# Fitting a nanobody to a Roadblock/LAMTOR2 domain

A lone tryptophan sat on a helix at one side of the binding site, near a loop histidine and a stretch of β-strands bearing both hydrophobic and charged side chains. The target was a Roadblock/LAMTOR2 domain-containing protein from Chloroflexota. All structures and binding outcomes here came from computational prediction, and none was measured.

Target sequence: MDSKQVLTRTKAGRRFMGFMRALNRGSEQDVRGLVENDITDDALNAHSAEVWEAQLQYIRAMSGGLRVVNVIAEDEYRVVVLMQAHDNERLHVIDMAVEEDFPHRVAQFIQRLA

Starting nanobody: EVQLQASGGGLVQAGGSLRLSCAASGSIPSVLDMAWYRQSPGKERELVAKSDVVYPTYADSVKGRFTISNDAAKNTVDLQMNSLKPEDTAVYYCNARVPKSPIYADDYEDVWGQGTQVTVSS

This is the structural model for those sequences.
């Protein structure tokens, strides 16, 4: 089973794929839409919407877009995914968690270089 | 609050093997990474092995003898210690970096487990 098939099995995996698709498109509207619709209130209380937008835009700009290389960990509400940047082929790790309650919005989206 | 539970220490003869295990408890979504440190009497705590999702890091003194493995979904880390030497005698501590921010990896706290004694007799 390839990594994309693995990511369709859980709530976190499915949210991750949709979240990354929008982030990889990378327009201001796409990023604003993610922050307005797909991030939990608690995560937005920790950092403002403007901070979230700036970080997501930074990730998109520094990478040129990220593609899945391997799924490191998968759980119903958390995924850890190894990603490769389009522009420079550097490896990144995305650690994403979603809330347990519907609609399973993103509670954590932490990127680092591998 | 995250707590680390370590196990697997003990007394072994030189040339023997031990496997240490550490698990993070709690219903938190993640830790950033996990590691094993050790401390001998009168010395500072030193890194033994650090898990990384691509390439683990080892102290020079343990390379080729110790292997770190992790399960990031379960927030566990194990240290397989082979070809043990008397100089490996120490209290071994597991460590986890726990995120303090939902977005920034460099905003974390270090959490430490209870030490587990490893004693290697000659």
């Amino acid at each position: 089973m390839d990594s994309k098939q693995v990511l369709t099995r859980t709530k976190a995996g499915r949210r991750f794929m949709g979240f990354m698709r929008a982030l990889n498109r990378g327009s201001e509207q796409d990023v604003r839409g993610l922050v307005e619709n797909d991030i939990t209130d608690d995560a937005l209380n920790a950092h403002s919407a403007e901070v979230w937008e700036a970080q997501l835009q930074y990730i998109r700009a520094m990478s040129g877009g990220l593609r899945v290389v391997n799924v490191i960990a998968e759980d119903e509400y958390r995924v850890v995914v190894l990603m490769q940047a389009h522009d420079n082929e550097r490896l990144h790790v995305i650690d994403m968690a979603v809330e347990e309650d519907f609609p399973h919005r993103v509670a954590q989206f932490i990127q680092r270089l591998a | 609050e995250v707590q680390l539970q370590a196990s697997g220490g003990g007394l072994v003869q030189a040339g023997g093997s031990l496997r240490l295990s550490c698990a993070a408890s709690g219903s938190i979504p993640s830790v950033l990474d996990m590691a094993w440190y050790r401390q001998s009497p009168g010395k500072e705590r030193e890194l033994v092995a650090k898990s990384d999702v691509v390439y683990p890091t080892y102290a020079d003194s343990v390379k080729g003898r110790f292997t770190i493995s992790n399960d990031a979904a379960k927030n566990t880390v194990d240290l397989q210690m082979n070809s043990l030497k008397p100089e490996d005698t120490a209290v071994y501590y597991c460590n986890a970096r726990v995120p303090k921010s939902p977005i920034y990896a460099d905003d974390y706290e270090d959490v430490w487990g209870q030490g587990t004694q490893v004693t290697v007799s000659s």

Numbering runs sequentially along each chain rather than by an antibody scheme. The binder's CDR1 and CDR2 loops lay against the strands, while CDR3 reached the helical side. Every mutation was made in the binder, on the running best, which was initially the starting nanobody.

## 1. p.Ser30Thr, p.Leu32Asn, p.Ser101Asp

In CDR1, Ser30 hydrogen-bonded to target Gln108 and Leu32 rested on target Ile110; in CDR3, Ser101 bonded to target His47. The variant was predicted to bind more weakly and was dropped. Thr30 met target Val80 instead, Asn32 made only glancing contact, and Asp101 kept the histidine bond. Losing the original CDR1 contacts may have been the cost.

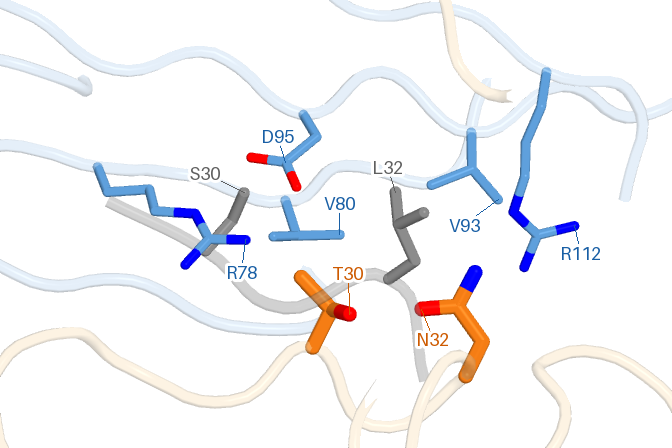
p.Ser30Thr and p.Leu32Asn near target Val80, Val93 and Arg112, with the old binder overlaid on the new pose (old side chains gray, new orange, target blue). The close-ups each come from a single predicted structure, whose polar contacts are dashed; a bond that most other predictions lack is treated as absent in the text.

## 2. p.Pro29Gln, p.Leu32Trp, p.Val54Ile

Pro29's backbone bonded to target Arg78, Leu32 lay against target Ile110, and Val54 in CDR2 skimmed target Leu82, Leu91 and Ala114. The modelled interaction got much weaker. Gln29 lost the backbone bond, although Trp32 retained Ile110 and Ile54 reached target Ile72 and Val93. The added bulk perhaps fitted poorly, but the contacts did not explain so large a drop.

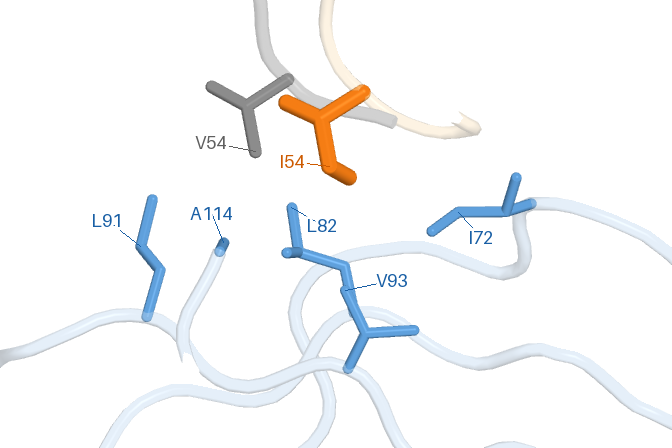
p.Val54Ile among target Ile72, Leu82 and Val93.

## 3. p.Pro102Ala, p.Tyr104His, p.Ala105Asn

In CDR3, Pro102 nestled against target Ala43, Ala46, His47 and Trp52, pairing its backbone with Phe109. Tyr104 covered target His47, Val51 and Gln55, while Ala105 brushed target Ile110 through Arg112. Predicted binding was far weaker, and no reliable pose emerged. Proline's ring restricts the backbone, so its removal may have loosened the loop.

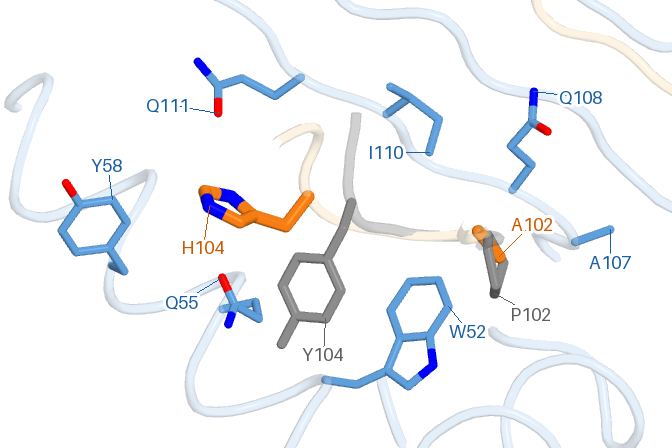
p.Pro102Ala and p.Tyr104His with target Trp52, Gln55 and Ile110.

## 4. p.Ser101Asn, p.Pro102Val, p.Ile103Leu

The original residues all touched target His47; Pro102 and Ile103 also met Trp52, and Ile103 reached Gln55. This design was predicted to bind more weakly. Asn101 lost the histidine bond, and Val102 kept its backbone pairing but left His47 and Trp52. Those losses plausibly outweighed Leu103's added contact with target Val51.

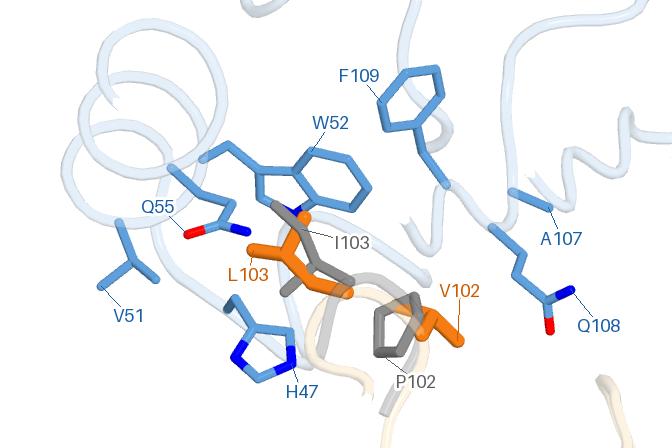
p.Pro102Val and p.Ile103Leu beside target His47, Val51, Trp52 and Phe109.

## 5. p.Ser30Gly, p.Ser101Phe, p.Pro102Ile

The serines supplied hydrogen bonds to target Gln108 and His47, and Pro102 fitted against the helical side. Together the mutations greatly weakened the modelled interaction, leaving the binder's placement uncertain. Neither glycine nor phenylalanine offers a hydroxyl, so lost polar contacts may have compounded the loss of proline.

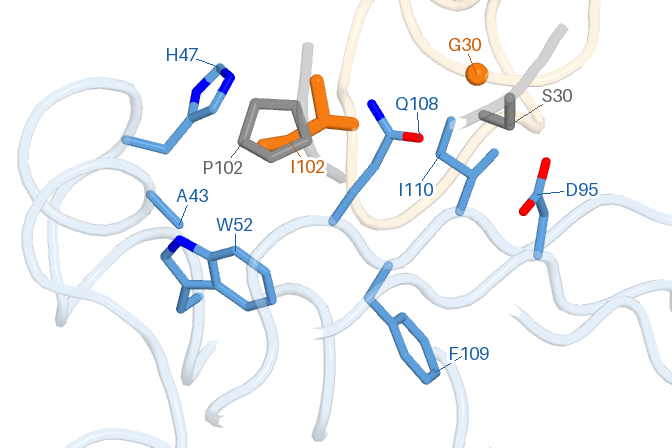
p.Pro102Ile and p.Ser30Gly with target His47, Trp52 and Gln108.

## 6. p.Pro29Phe, p.Ser30Arg, p.Tyr104Trp

Pro29 and Ser30 bonded to target Arg78 and Gln108 respectively, and Tyr104 lay over target His47, Val51 and Gln55. Weaker binding was predicted. Phe29 preserved the backbone bond, but Arg30 only grazed Arg78 and Trp104 lost Val51. A long, positive side chain probably suited that arginine neighbour poorly.

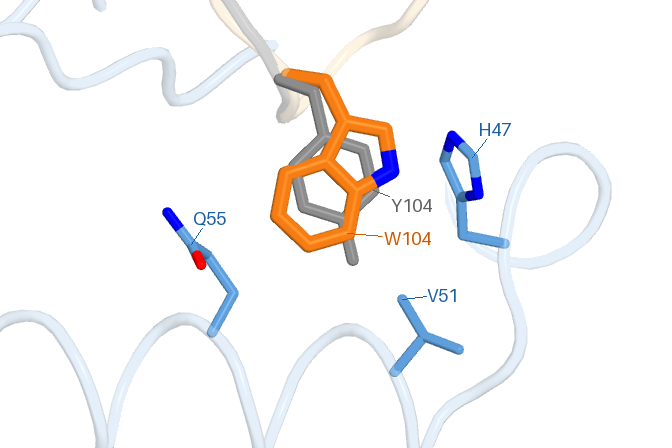
p.Tyr104Trp beside target His47, Val51 and Gln55.

## 7. p.Ser30Asn, p.Pro99Gly, p.Ser101Gly

Pro99 in CDR3 leaned on target Ile110, while the serines held target Gln108 and His47. The variant was predicted to bind far more weakly, with no dependable arrangement. Glycines give a loop more conformations, which may have made CDR3 harder to order against the target.

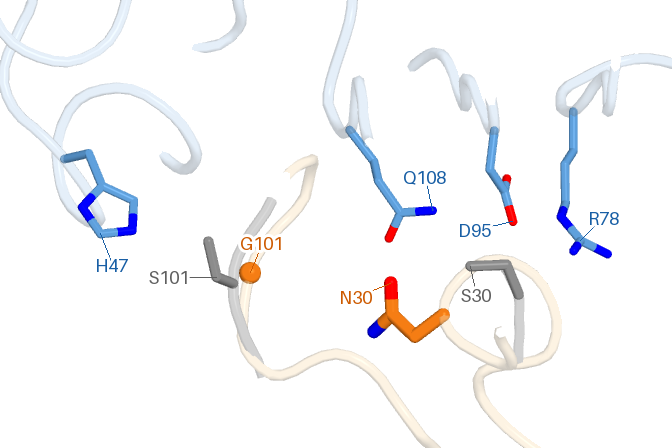
p.Ser101Gly and p.Ser30Asn, superimposed on the earlier pose, near target His47, Asp95 and Gln108.

## 8. p.Ser30Glu, p.Leu32Met, p.Asp52Pro, p.Val53Leu

Ser30 and Leu32 engaged target Gln108 and Ile110. In CDR2, Asp52 formed a salt bridge with target Arg112, and Val53 sat on target Ile72 and Val93. The modelled interaction weakened sharply, and the binder could not be placed reliably. Disturbing both strand-facing loops at once may have left too little support.

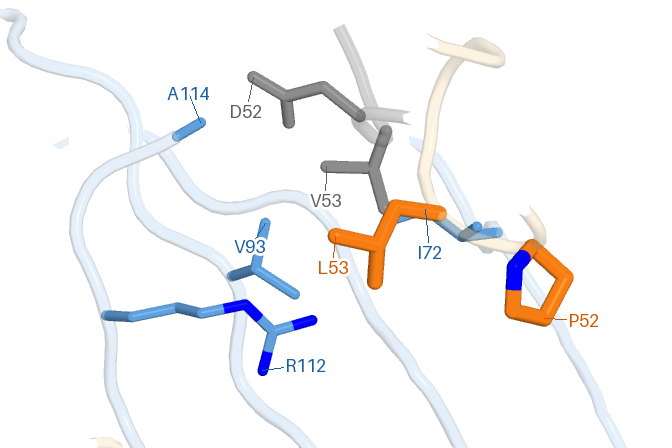
p.Val53Leu and p.Asp52Pro with target Ile72, Val93 and Arg112.

## 9. p.Leu32Ile, p.Asp52Glu, p.Ser101Asp

The original residues contacted target Ile110, Arg112 and His47, in that order. Binding was predicted to weaken. Ile32 moved to target Ile72, Val93 and Arg112, and binder Asp33 took over the salt bridge from position 52. Asp101 held His47, but binder Tyr104 lost target Val51 and Gln55, as in step 1, suggesting that this aspartate displaced the loop tip.

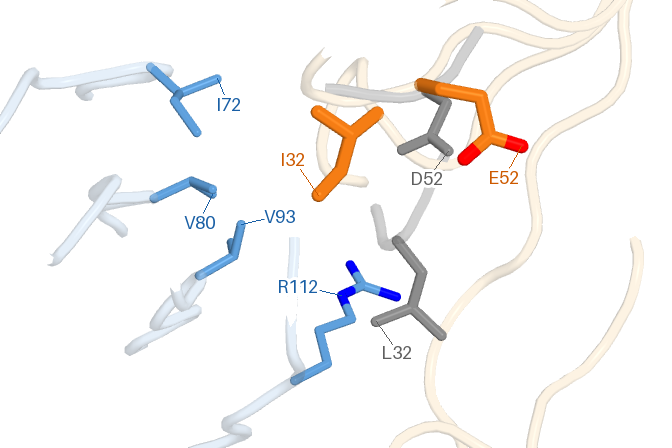
p.Leu32Ile and p.Asp52Glu near target Ile72, Val93 and Arg112, with the old binder overlaid on the new pose.

## 10. p.Tyr55Thr, p.Pro99Ala, p.Ile103Leu

Tyr55 in CDR2 had no lasting contact, Pro99 touched target Ile110, and Ile103 met target His47, Trp52 and Gln55. This variant was predicted to bind more tightly and became the running best. Thr55 stayed free and Ala99 made little contact, while Leu103 added target Val51. Leucine branches farther from the backbone and may have suited the helix better, though its contribution was not isolated.

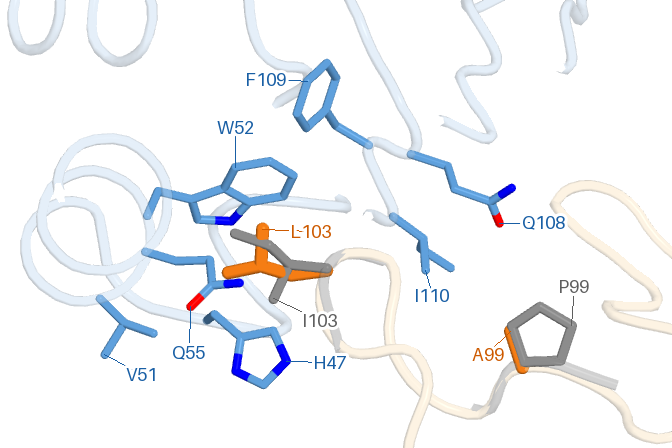
p.Ile103Leu and p.Pro99Ala with target Val51, Trp52 and Ile110.

## 11. p.Pro29Phe, p.Leu32Lys, p.Asp52Ala, p.Leu103Asn

Pro29 now skimmed target Gln108, Leu32 and Asp52 held target Ile110 and Arg112, and Leu103 covered the helical patch. The modelled interaction became far weaker, without a trustworthy pose. Polar replacements for the leucines probably sacrificed hydrophobic packing, and the added positive charge may have been unwelcome near Arg112.

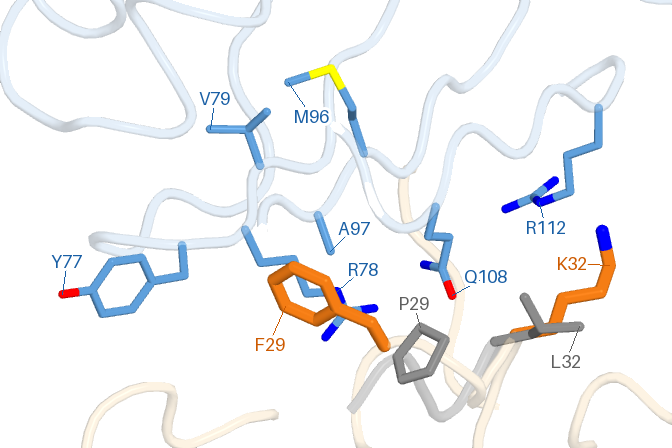
p.Pro29Phe and p.Leu32Lys, placed on the earlier pose, near target Arg78, Gln108 and Arg112.

## 12. p.Pro29Leu, p.Ser30Asp, p.Leu103Ile

Pro29 lay near target Gln108, Ser30 bonded to target Arg78 and Gln108, and Leu103 pressed against the patch around target Trp52. Predicted binding fell steeply, and no pose was convincing. Ile103 had been compatible with the starting complex, so suspicion fell more on CDR1, where Asp30 might have repelled target Asp95.

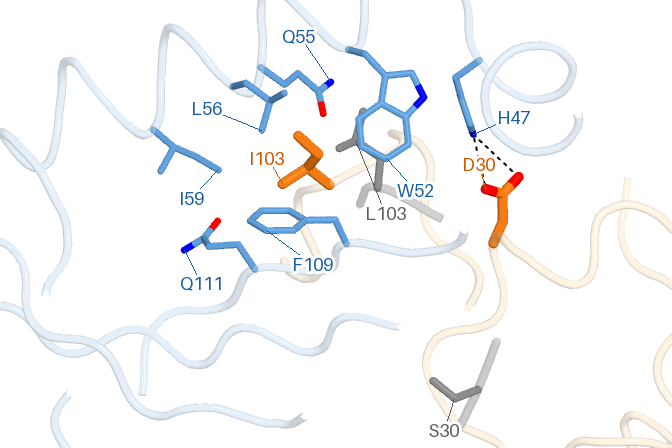
p.Leu103Ile and p.Ser30Asp, with target His47, Trp52 and Gln55 drawn.

## 13. p.Pro29Ile, p.Ala99Lys, p.Ala105Leu

The outgoing residues only brushed the target strand running from Gln108 to Arg112. The design was predicted to bind much more weakly and had no settled placement. Lightly contacting positions can still be short of room, and lysine or leucine may have crowded CDR3 against the strand.

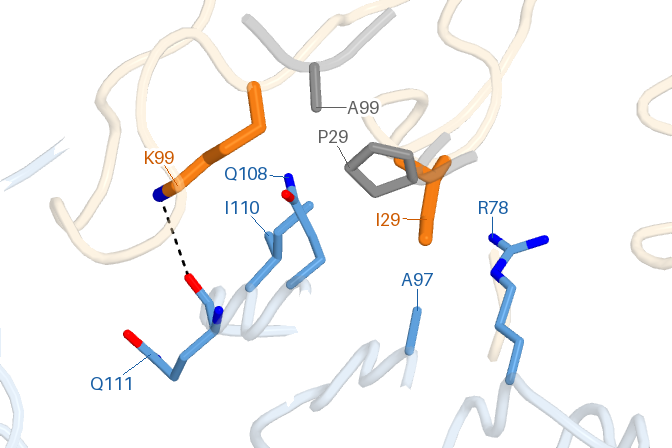
p.Pro29Ile and p.Ala99Lys with target Arg78, Gln108 and Ile110.

## 14. p.Pro29Ile, p.Asp52Asn, p.Pro56Thr, p.Ala105Ser

Pro29 and Ala105 grazed that same strand, Asp52 paired with target Arg112, and Pro56 in CDR2 had no stable partner. The modelled interaction got stronger, and these mutations were carried forward. Ile29's backbone bonded to target Gln108, and Ser105 to the backbone of target Gln111. Binder Ser30 gained target Asp95, Leu32 moved from target Ile110 to Arg112, and Val54 met target Ala114. These gains apparently outweighed losing the salt bridge and some bonds to target Arg78.

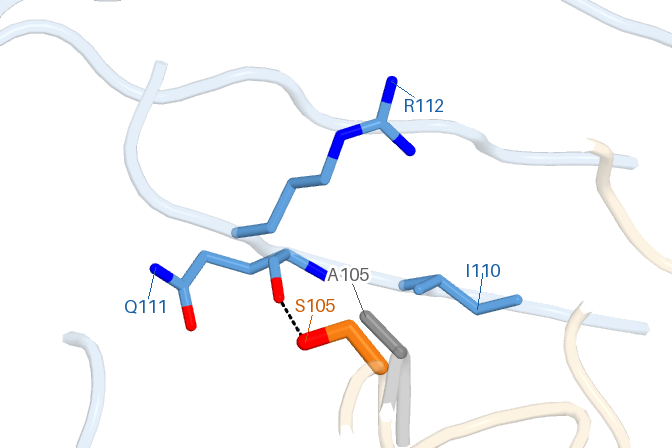
p.Ala105Ser alongside target Ile110, Gln111 and Arg112.

## 15. p.Val98Ile, p.Ala99Pro, p.Pro102Gly, p.Leu103Ile

In CDR3, Val98 had no regular contact, Ala99 skimmed target Ile110, and Pro102 and Leu103 sat against target His47 and Trp52. Much weaker binding was predicted. The binder shifted, and Gly102 lost proline's packing and the backbone bond to target Phe109. Ile98 remained unengaged, while Pro99 and Ile103 gained strand contacts that seemingly could not compensate.

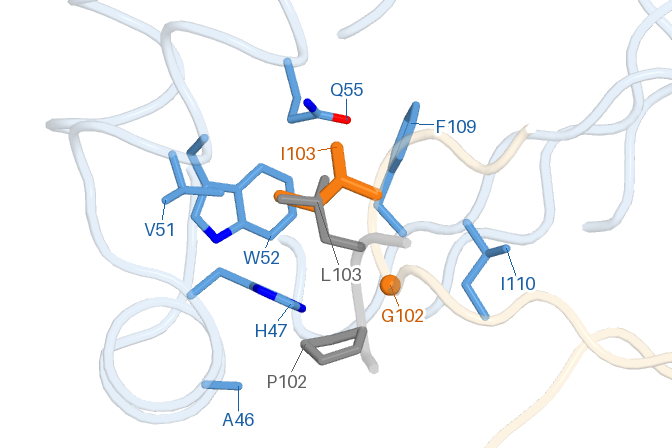
p.Leu103Ile and p.Pro102Gly among target His47, Trp52 and Phe109.

## 16. p.Ile29Pro, p.Asn52Asp, p.Tyr104Phe

Ile29 bonded through its backbone to target Gln108, Asn52 lightly touched target Arg112 and Ala114, and Tyr104 covered target His47, Val51 and Gln55. The modelled interaction got weaker. Pro29 and Phe104 kept their predecessors' contacts, but Asp52 did not recover its salt bridge. Binder Ser105 lost its bond to target Gln111, a possible cause.

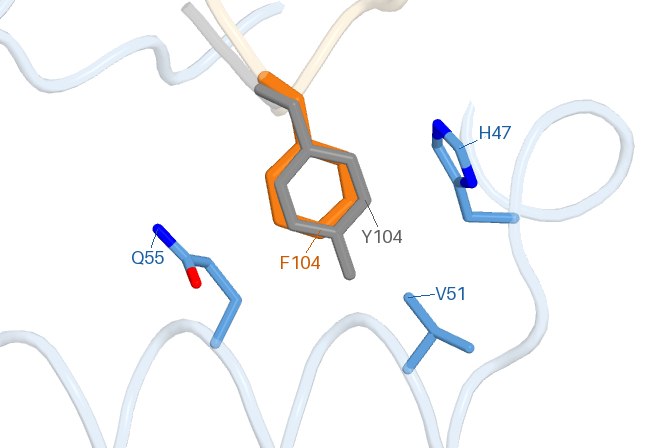
p.Tyr104Phe against target His47, Val51 and Gln55.

## 17. p.Ser30Gly, p.Leu32Ile, p.Ser101Leu

Ser30 bonded to target Asp95 and Ser101 to target His47, while Leu32 held target Arg112 through packing and a backbone bond. The variant was predicted to bind far more weakly, its position unresolved. As in step 5, removing both hydroxyls may have released CDR1 and CDR3 together.

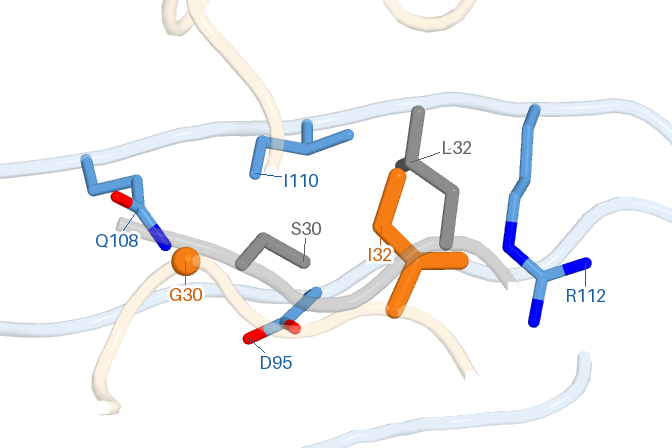
p.Leu32Ile and p.Ser30Gly with target Asp95, Ile110 and Arg112.

## 18. p.Val31Ile, p.Asp33Asn, p.Tyr104Lys

In CDR1, Val31 grazed target Arg112 and Asp33 lacked a steady partner; Tyr104 still spanned target His47, Val51 and Gln55. Tighter binding was predicted, making this the running best. Ile31 and Asn33 added no contacts, and Lys104 retained only His47. Binder Ser30 settled against target Asp95, while Leu32 lost its backbone bond. The contacts did not readily explain the gain.

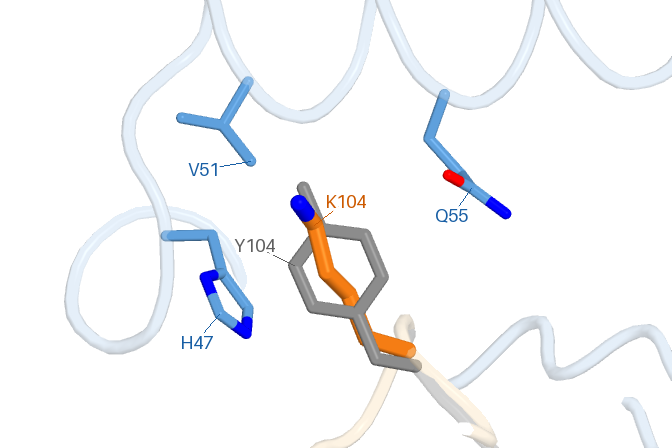
p.Tyr104Lys near target His47, Val51 and Gln55.

## 19. p.Leu32Val, p.Val54Asn, p.Thr55Leu

Leu32 rested on target Arg112, Val54 on target Leu82 and Ala114, and Thr55 now bonded to Ala114's backbone. The modelled interaction grew much weaker, with no credible pose. Valine's shorter reach, asparagine's polarity and the loss of threonine's hydroxyl could each have contributed.

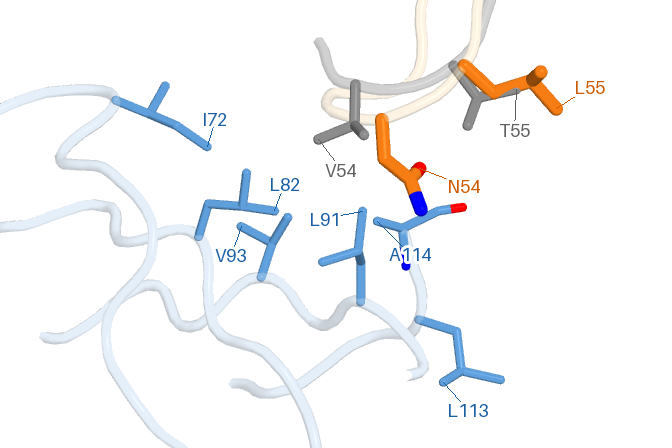
p.Val54Asn and p.Thr55Leu, overlaid on the earlier pose, near target Leu82, Leu91 and Ala114.

## The resulting design and what the target favored

The best design came from step 18. It had a confidently modelled interface and was predicted to bind far more tightly than the start, combining the mutations of steps 10, 14 and 18.

Final nanobody: EVQLQASGGGLVQAGGSLRLSCAASGSIISILNMAWYRQSPGKERELVAKSNVVTTTYADSVKGRFTISNDAAKNTVDLQMNSLKPEDTAVYYCNARVAKSPLKSDDYEDVWGQGTQVTVSS

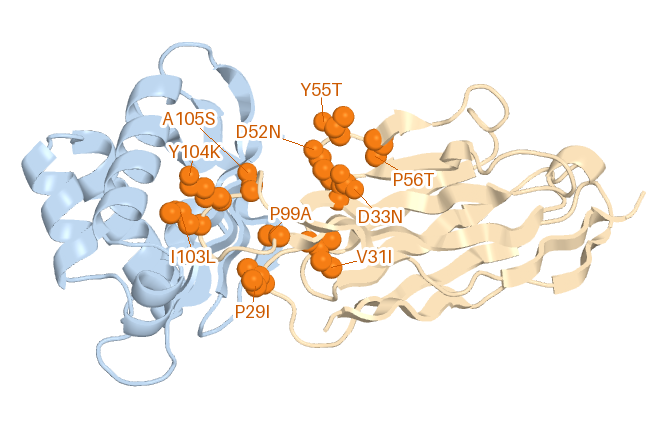
The final complex, with the target pale blue, the binder pale orange and side chains differing from the start as orange spheres.

Because mutations always came in groups, preferences at single positions remained inferences. In CDR3, the predictions favored a small hydroxyl at 101 for target His47, proline at 102 with its backbone paired to target Phe109, leucine at 103 against target Val51 and Trp52, and serine at 105 for the backbone of target Gln111. Position 104 did not need an aromatic ring.

Across the strands, they favored serine at 30 for target Asp95, leucine at 32 against target Arg112, compact hydrophobic residues at 53 and 54 for target Ile72 and Leu82, and threonine at 55 for the backbone of target Ala114. A salt bridge from binder position 52 was dispensable. Every variant replacing binder Ser30, Leu32, Ser101 or Pro102 fared worse, so the predictions argued against disturbing these, against adding glycine to CDR3, and against polar side chains at 32, 54 and 103.